The target is an isoprenyl transferase, or possibly one domain of it: MLKVPRHIAVIMDGNGRWAKKRLLPRVVGHREGVKRLKEIVRACGELGISYLTLFTFSSENWDRPKEEVSELMKMLERGLRDEIEELDENNVRFEAIGRLDELPDEVQEGLNSMREKLKKNTGLILVLALNYGGRQEIVDMAVKAARLVQRGETSIESINDSTFSSFQYLPDLPEPDLLIRTGNEKRISNFLLWQLAYTELYFTDKLWPEFTRGELEKAIADYSKRERRFGRIKD

The starting binder is a nanobody (VHH): QVQLQESGGGLVQAGGSLRLSCAASGSTLSRYLVTWYRQAPGKQREWVATMTANGIINYASSVEGRFTLSRDNAKNTVYLQMNSLKPEDTAVYYCNLIRGDDAYWGQGTQVTVSS

The two are predicted to dock like this:
């Protein structure tokens, strides 16, 4: 029996390269990526994982061509609308993190609707990181703490690494146990900078559309063999 | 609507003990950063102890070793056990809840430590 991580975080890379290698339009790679995402969400629920956090749209992605950004937002809006029923049937809860108020109104409405409709479920919690940057989250945490101190609602003396963690976008979310990045890049790319401090990192050369349930199970098996460190000195 | 009710204050001799309670209604207390503050007459509000939602506790150096913070999730209540009380501990004690940009305060409970 595999020891499963409670919380998996994923950087889904390689959709464009997958399509390019096959001489297909970029949109086909994105559609294949969505199909894979749906399969991995289902697999995580069946494997008993409690939290799955997906790096879905970084704050740096606004710099892409306007037409591409618009298409990604349309795909997101459509997915939020169309996938509620299936997620509900699979007992999935939903959350989002990031500067969500900067997203198009239709996307914000879709996020709120999905969160509300799925809130009574007790299975896997799916977390989408949208308009998300790790540096941005840390700054937003600092601003929240500073405003509370300024208003006399908290004190400088009460702030430390454990209490500061309470100002995250989603304070109830436990830190990830395992980070998976597909697409043959070995870096964090501004994802969950605060939360990854003790997370096991798994990098694979598979492109996201190639990251099957079997590949997920390989990553979990690798995680299960590791000896975890929590910042302690160990021989 | 979140509401807090502090209780357990009173008059006690130096060296004695008191247990303060902070009961929450309108929301689940374990979702919040819970802090006790105290304010003596003519002085600024002083941080005493904080418990995070995950149960990590921090104390001010002035009370560490004498005060113990705990939580009863079934009663939706946080407790501050105050032992080895000193006249300097005399103050109104306030419970504070923080989540995100929201902050909630109780009305306070008076603790008086006589010499």
């Amino acid at each position: 029996m595999l020891k499963v991580p409670r919380h998996i975080a994923v950087i889904m890379d390689g959709n464009g390269r997958w399509a390019k290698k096959r001489l297909l339009p970029r949109v086909v790679g994105h559609r294949e990526g969505v199909k894979r995402l749906k399969e991995i969400v289902r697999a995580c629920g069946e494997l008993g994982i409690s939290y799955l956090t997906l790096f879905t749209f970084s704050s740096e992605n606004w710099d892409r061509p306007k037409e591409e950004v618009s298409e990604l937002m349309k795909m997101l809006e459509r997915g939020l609308r169309d996938e509620i029923e299936e997620l509900d049937e699979n007992n999935v809860r939903f959350e989002a993190i990031g500067r969500l108020d900067e997203l198009p109104d239709e996307v914000q409405e879709g996020l709120n609707s999905m969160r509300e409709k799925l809130k009574k479920n007790t299975g896997l919690i799916l977390v989408l990181a949208l308009n998300y940057g790790g540096r941005q989250e840390i700054v937003d945490m600092a601003v929240k703490a500073a405003r509370l101190v300024q208003r006399g609602e908290t004190s400088i003396e009460s702030i430390n690494d454990s209490t500061f963690s309470s100002f995250q976008y989603l304070p109830d979310l436990p830190e990830p146990d395992l980070l998976i990045r597909t697409g043959n890049e070995k870096r964090i790319s501004n994802f969950l900078l605060w939360q990854l401090a003790y997370t096991e990192l798994y990098f694979t050369d598979k492109l996201w559309p190639e990251f099957t349930r079997g590949e997920l199970e390989k990553a979990i098996a690798d995680y299960s063999k590791r000896e975890r460190r929590f910042g302690r000195i160990k021989d | 609507q979140v509401q807090l009710q502090e209780s357990g204050g009173g008059l006690v001799q130096a060296g004695g003990s008191l247990r303060l309670s902070c009961a929450a209604s309108g929301s689940t207390l374990s979702r919040y950063l819970v802090t006790w503050y105290r304010q003596a007459p003519g002085k600024q509000r002083e941080w005493v102890a904080t418990m995070t939602a995950n149960g990590i506790i921090n104390y001010a150096s002035s009370v560490e070793g004498r005060f113990t913070l705990s939580r009863d999730n079934a009663k939706n209540t946080v407790y501050l056990q105050m032992n080895s009380l000193k006249p300097e501990d005399t103050a109104v004690y306030y419970c504070n809840l923080i989540r995100g940009d929201d902050a909630y305060w109780g009305q306070g409970t008076q603790v008086t430590v006589s010499s």

The site is a stretch of target helices and loops. The binder's CDR1 and CDR2 sit against target Ser162, Thr163 and Ser166, while CDR3 reaches target Leu148, Arg151, Phe167 and Asp172. Framework residues Tyr37, Trp47 and Trp105 meet the target between Glu153 and Ser158.

Numbering is sequential along each chain and follows no antibody scheme. Residues named here with numbers up to 115 are the binder's, and the rest are the target's. All structures and changes in binding are computed predictions, not experimental observations. Each design is made from, and compared with, the best one so far, called the parent sequence.

## Design 1: N54K

N54K, in CDR2, makes predicted binding much stronger and is carried forward. Neither asparagine nor lysine holds a steady contact with the target here, so the contacts do not explain the gain.

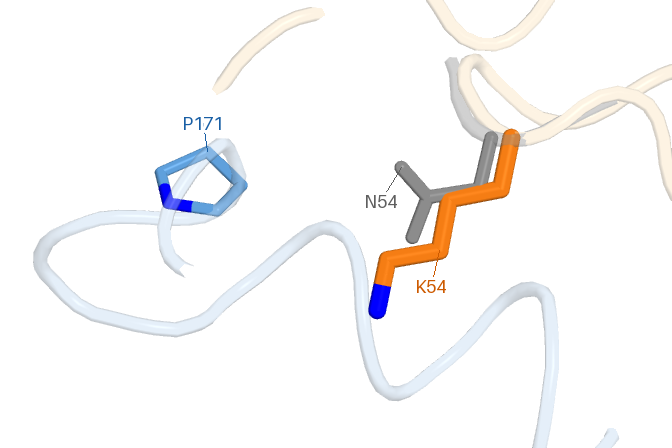
N54K near target Pro171, with the old side chain in gray, the new one in orange and the target in blue. In every panel, a dashed line is a polar contact in that particular model; a bond that most other predictions lack is treated as absent in the text.

## Design 2: R99Q

The CDR3 substitution R99Q is expected to hurt. Arg99 forms a salt bridge with target Asp172, whereas the shorter, neutral glutamine finds no lasting partner. Losing the charge pair is the likely cost, and Arg99 stays.

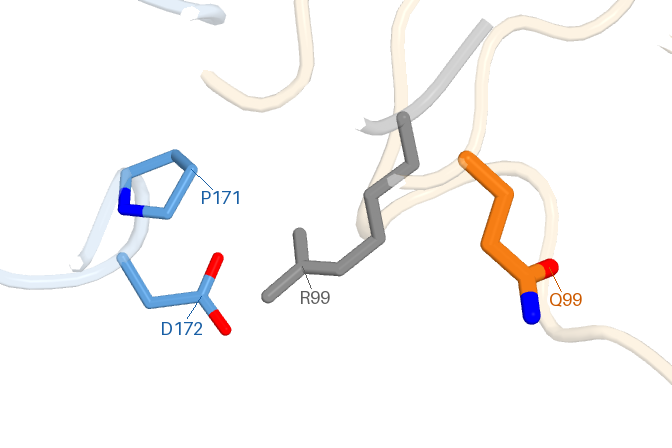
R99Q beside target Pro171 and Asp172.

## Design 3: L33Y, I56M and G100D

With L33Y, I56M and G100D together, predicted affinity is much lower, and none is kept. In the parent sequence, Leu33 in CDR1 rests on target Thr163 and Ser166, Ile56 in CDR2 lies against Ser162, and Gly100 in CDR3 grazes Leu148, Ser166 and Phe167. The variant cannot be placed reliably on the target. Every replacement is bulkier or longer, so crowding is plausible, but no single substitution can be blamed.

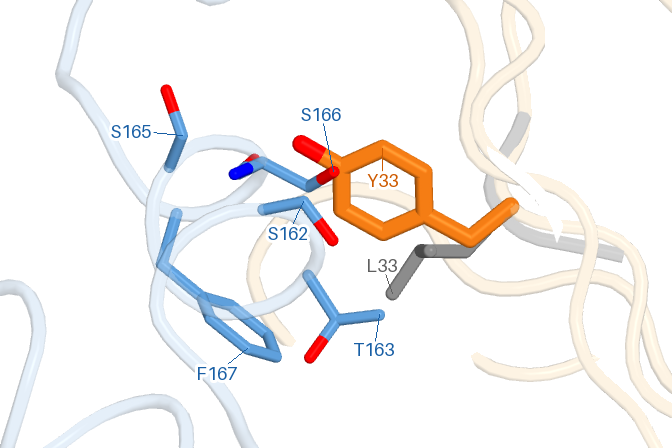
L33Y laid onto the parent sequence's pose, near target Thr163, Ser166 and Phe167.

## Design 4: G100Q

G100Q is expected to help and joins the parent sequence. Where glycine only brushes the surface, glutamine hydrogen-bonds to target Lys144 and the backbone of Gln168. Its amide can both donate and accept hydrogen bonds, which probably suits these polar partners.

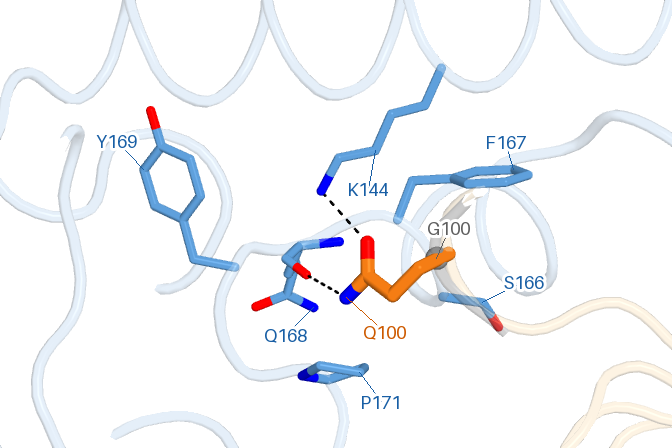
G100Q among target residues including Lys144, Phe167 and Gln168.

## Design 5: L29I

Predicted binding is essentially unchanged by L29I in CDR1. Neither isomer makes steady contact with the target, and Leu29 remains.

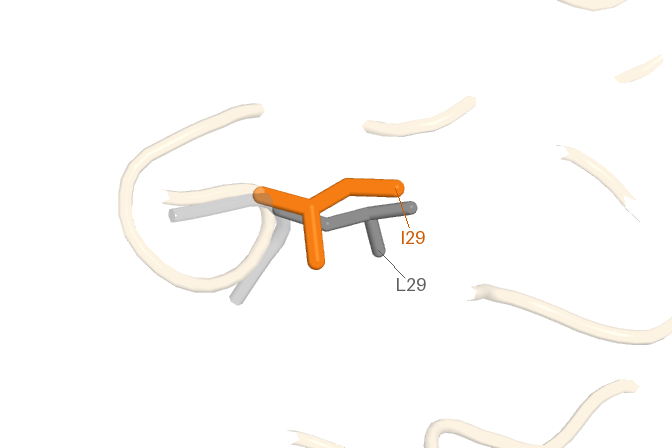
L29I, with no target residue close enough to draw.

## Design 6: A53N

A53N, in CDR2, gives higher predicted affinity and is adopted. Alanine has no stable contact, but asparagine hydrogen-bonds to target Asp172 and the backbone of Pro171. Binder Leu33 also gains packing against target Phe167. The benefit may come from anchoring CDR2 to this target loop, from the added packing, or from both.

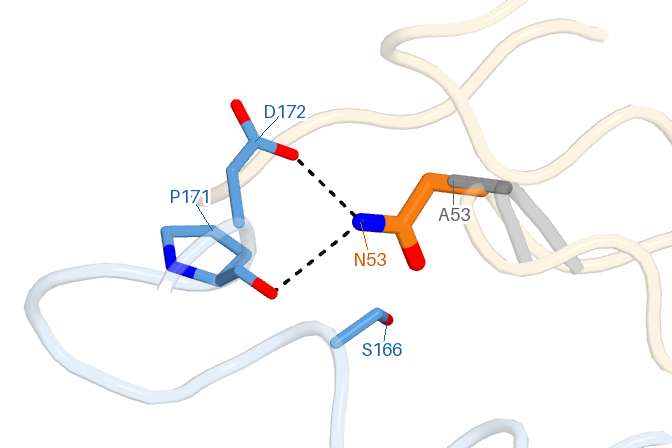
A53N with target Ser166, Pro171 and Asp172.

## Design 7: I56V, I57L and D101E

Combining I56V and I57L in CDR2 with D101E in CDR3 makes predicted binding stronger, and all three are carried forward. Val56 lies against target Ser162 as isoleucine does, and position 57 has no steady contact before or after.

Glu101 keeps the hydrogen bond from its backbone to target Arg151. One methylene longer than aspartate, it also packs against Lys144 and forms salt bridges with Arg147 and Arg151. Binder Gln100 gains packing against Lys144 too. Better reach to this basic helix is a plausible explanation, although D101E is not tested alone.

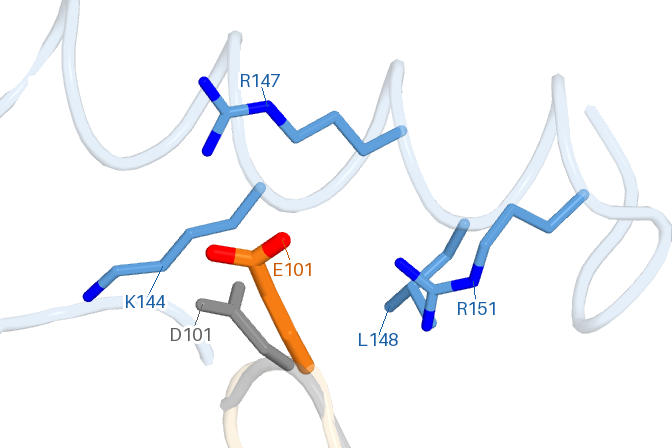
D101E facing target Lys144, Arg147, Leu148 and Arg151.

## Design 8: T50V

Predicted affinity is lower with T50V in CDR2, so Thr50 stays. Both side chains rest against target Thr163, and the contacts show no cause for the loss. Valine has nearly the same shape with a methyl in place of the hydroxyl, which suggests that polarity matters here.

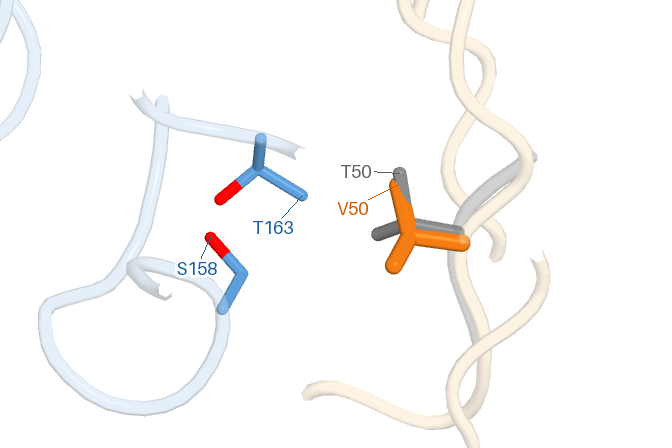
T50V next to target Ser158 and Thr163.

## Design 9: E101M

E101M leaves predicted affinity about level, and Glu101 is retained. Methionine gives up the salt bridges and the backbone hydrogen bond, and lies along target Lys144, Arg147 and Leu148. Nonpolar packing on the leucine and the hydrocarbon parts of the basic side chains appears to compensate, so a negative charge does not seem essential.

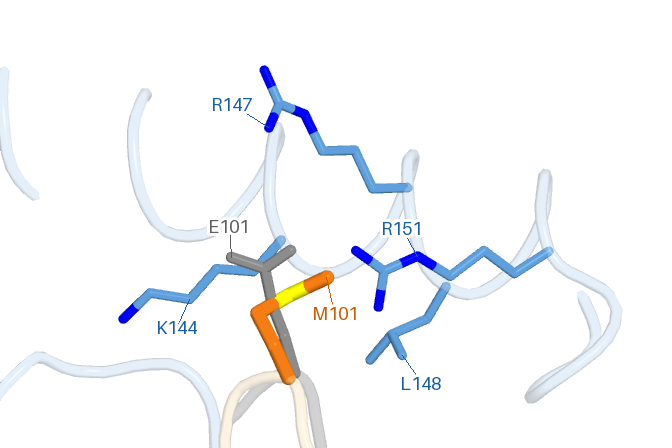
E101M alongside target Lys144, Arg147, Leu148 and Arg151.

## Design 10: L29I

L29I, now tried on the updated parent sequence, is again expected to make little difference and is not adopted. Position 29 still has no lasting target contact with either side chain.

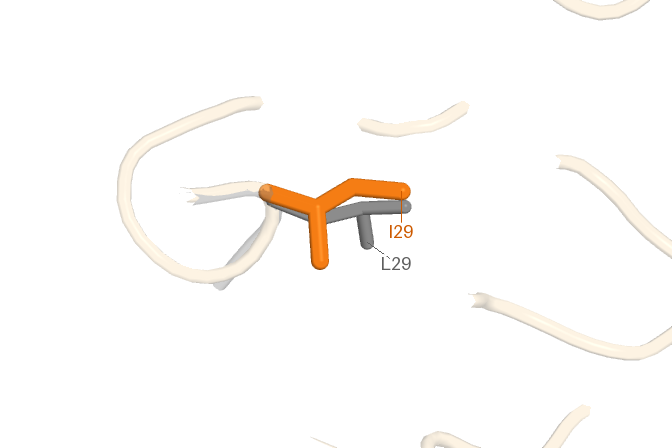
L29I, with no target residue within drawing range.

## Design 11: T52K, N58Y and E101W

T52K, N58Y and E101W together make predicted binding much weaker, and all are dropped. In the parent sequence, Thr52 packs against target Ser162 and Thr163, Asn58 hydrogen-bonds to Asn160 and Ser162, and Glu101 pairs with Arg147 and Arg151. No dependable arrangement emerges for the variant, so its contacts are unknown. Larger side chains may disrupt the close fit of CDR2, but their effect cannot be separated from that of the tryptophan in CDR3.

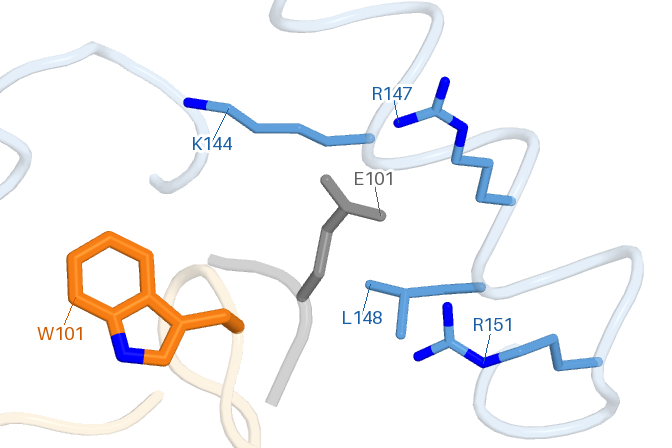
E101W laid onto the parent sequence's pose, by target Lys144, Arg147, Leu148 and Arg151.

## Design 12: T28V

T28V in CDR1 has no clear effect on predicted binding. Neither residue engages the target steadily, which may be why the hydroxyl is dispensable here. The parent sequence keeps Thr28.

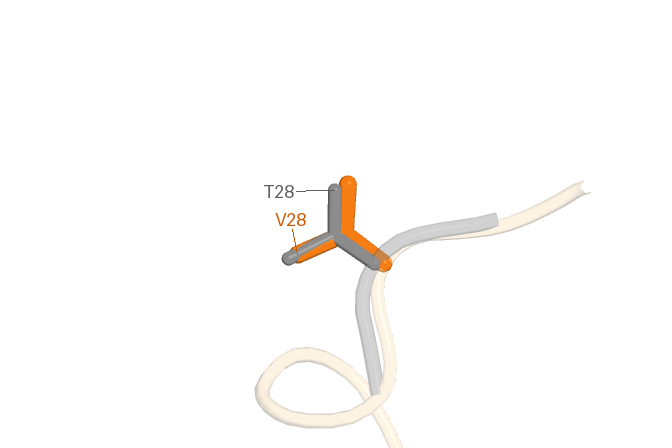
T28V, with no target residue near enough to show.

## Design 13: T50Q, R99K and Q100Y

The combination of T50Q, R99K and Q100Y is expected to hurt greatly and is discarded. Gln50 still touches target Thr163 and adds hydrogen bonds to Asn160 and the Ser158 backbone. Lys99 preserves the salt bridge with Asp172. Tyr100 packs against Tyr169 and Pro171 but loses glutamine's contacts with Lys144 and Gln168.

Elsewhere, binder Tyr37 gains a hydrogen bond to target Ser158, and Trp47 to the Glu157 backbone. However, binder Leu33 leaves target Phe167, Asn58 loses its bond to Asn160, and Glu101 loses its salt bridge with Arg151. The new contacts apparently fail to make up for those displaced, though the responsible substitution is unknown.

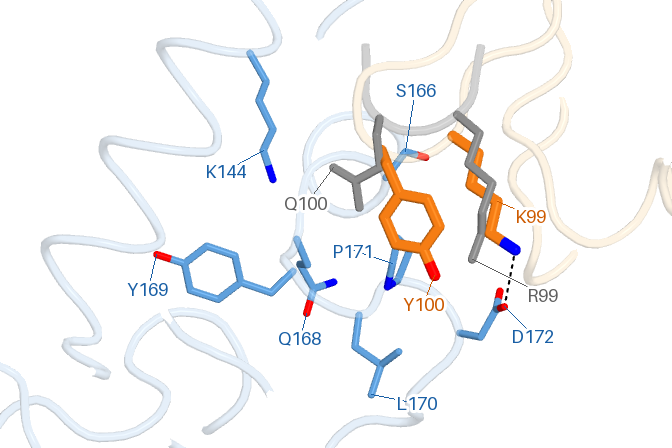
Q100Y and R99K with target residues including Lys144, Tyr169, Pro171 and Asp172.

## Design 14: T50H

Predicted affinity is much lower for T50H, so threonine stays. Histidine still meets target Thr163, but binder Leu33 loses its packing against Ser166 and Phe167, as does Tyr37 against Thr154. Binder Gln100 picks up contacts with target Pro171 and the backbones of Ser166 and Tyr169. These scattered changes suggest that the ring is too bulky and shifts the binder on the site.

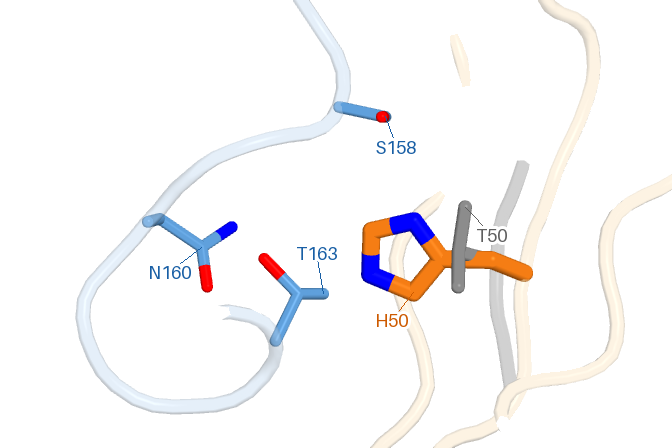
T50H near target Ser158, Asn160 and Thr163.

## Design 15: T52S

With T52S in CDR2, predicted binding is about the same, and Thr52 remains. Serine keeps the contact with target Ser162 but not Thr163, and binder Asn53 loses its hydrogen bond to Asp172. Neither lost contact appears critical.

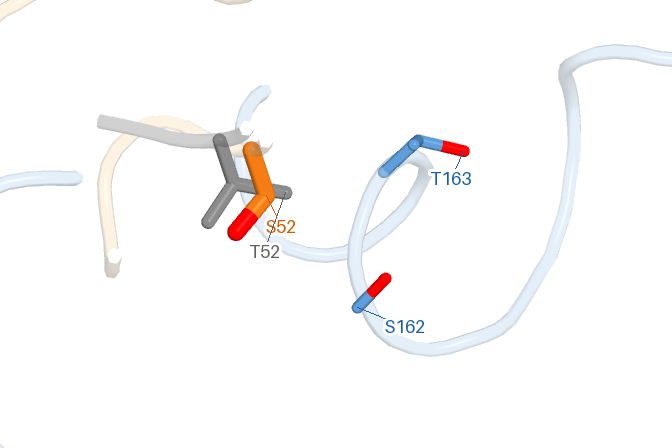
T52S beside target Ser162 and Thr163.

## Design 16: V56T

V56T is expected neither to help nor to hurt, and Val56 is kept. Both branched side chains sit against target Ser162, so this CDR2 position seems indifferent to the added hydroxyl.

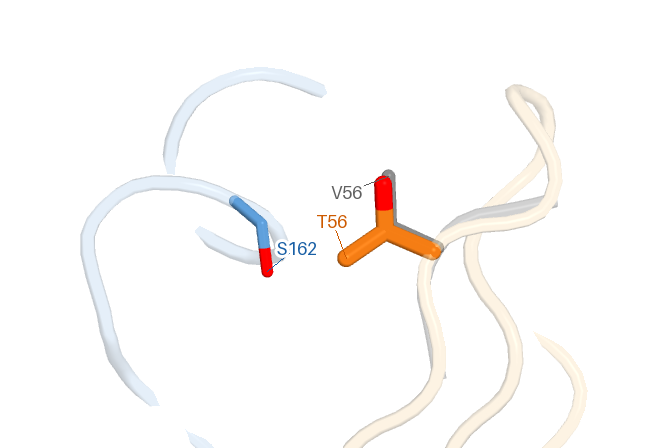
V56T next to target Ser162.

## The resulting sequence

Design 7 is the best overall: QVQLQESGGGLVQAGGSLRLSCAASGSTLSRYLVTWYRQAPGKQREWVATMTNKGVLNYASSVEGRFTLSRDNAKNTVYLQMNSLKPEDTAVYYCNLIRQEDAYWGQGTQVTVSS

It carries A53N, N54K, I56V, I57L, G100Q and D101E, and its predicted binding is much stronger than that of the starting nanobody. Its interface is modelled with confidence and also shows binder Lys54 and Arg45 hydrogen-bonding to the backbones of target Leu173 and Gly152, respectively.

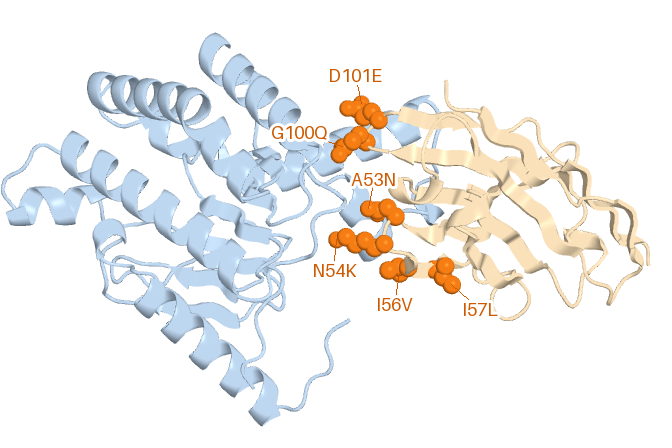
The whole final complex, with the target in pale blue, the binder in pale orange and side chains that differ from the start as orange spheres.

## What this target wants from a binder

In CDR3, the predictions favor a positive charge at position 99 for target Asp172, and glutamine at 100 for Lys144 and the Gln168 backbone. At 101 they favor a long, flexible side chain against the basic helix, with glutamate and methionine performing alike. In CDR2 they favor asparagine at 53 and lysine at 54, beside the target loop from Pro171 to Leu173, and small, polar threonine at 50 against Thr163.

Binder Leu33 and Ile98 supply nonpolar packing around target Phe167, while Tyr37, Trp47, Asn58, Asn96 and Trp105 hold the stretch from Glu153 to Ser162, although none of these is substituted alone. Conservative substitutions at 28, 29, 52 and 56 make little predicted difference.

The predictions disfavor neutralizing Arg99, replacing Thr50 with a nonpolar or bulky residue, and enlarging several interface side chains at once.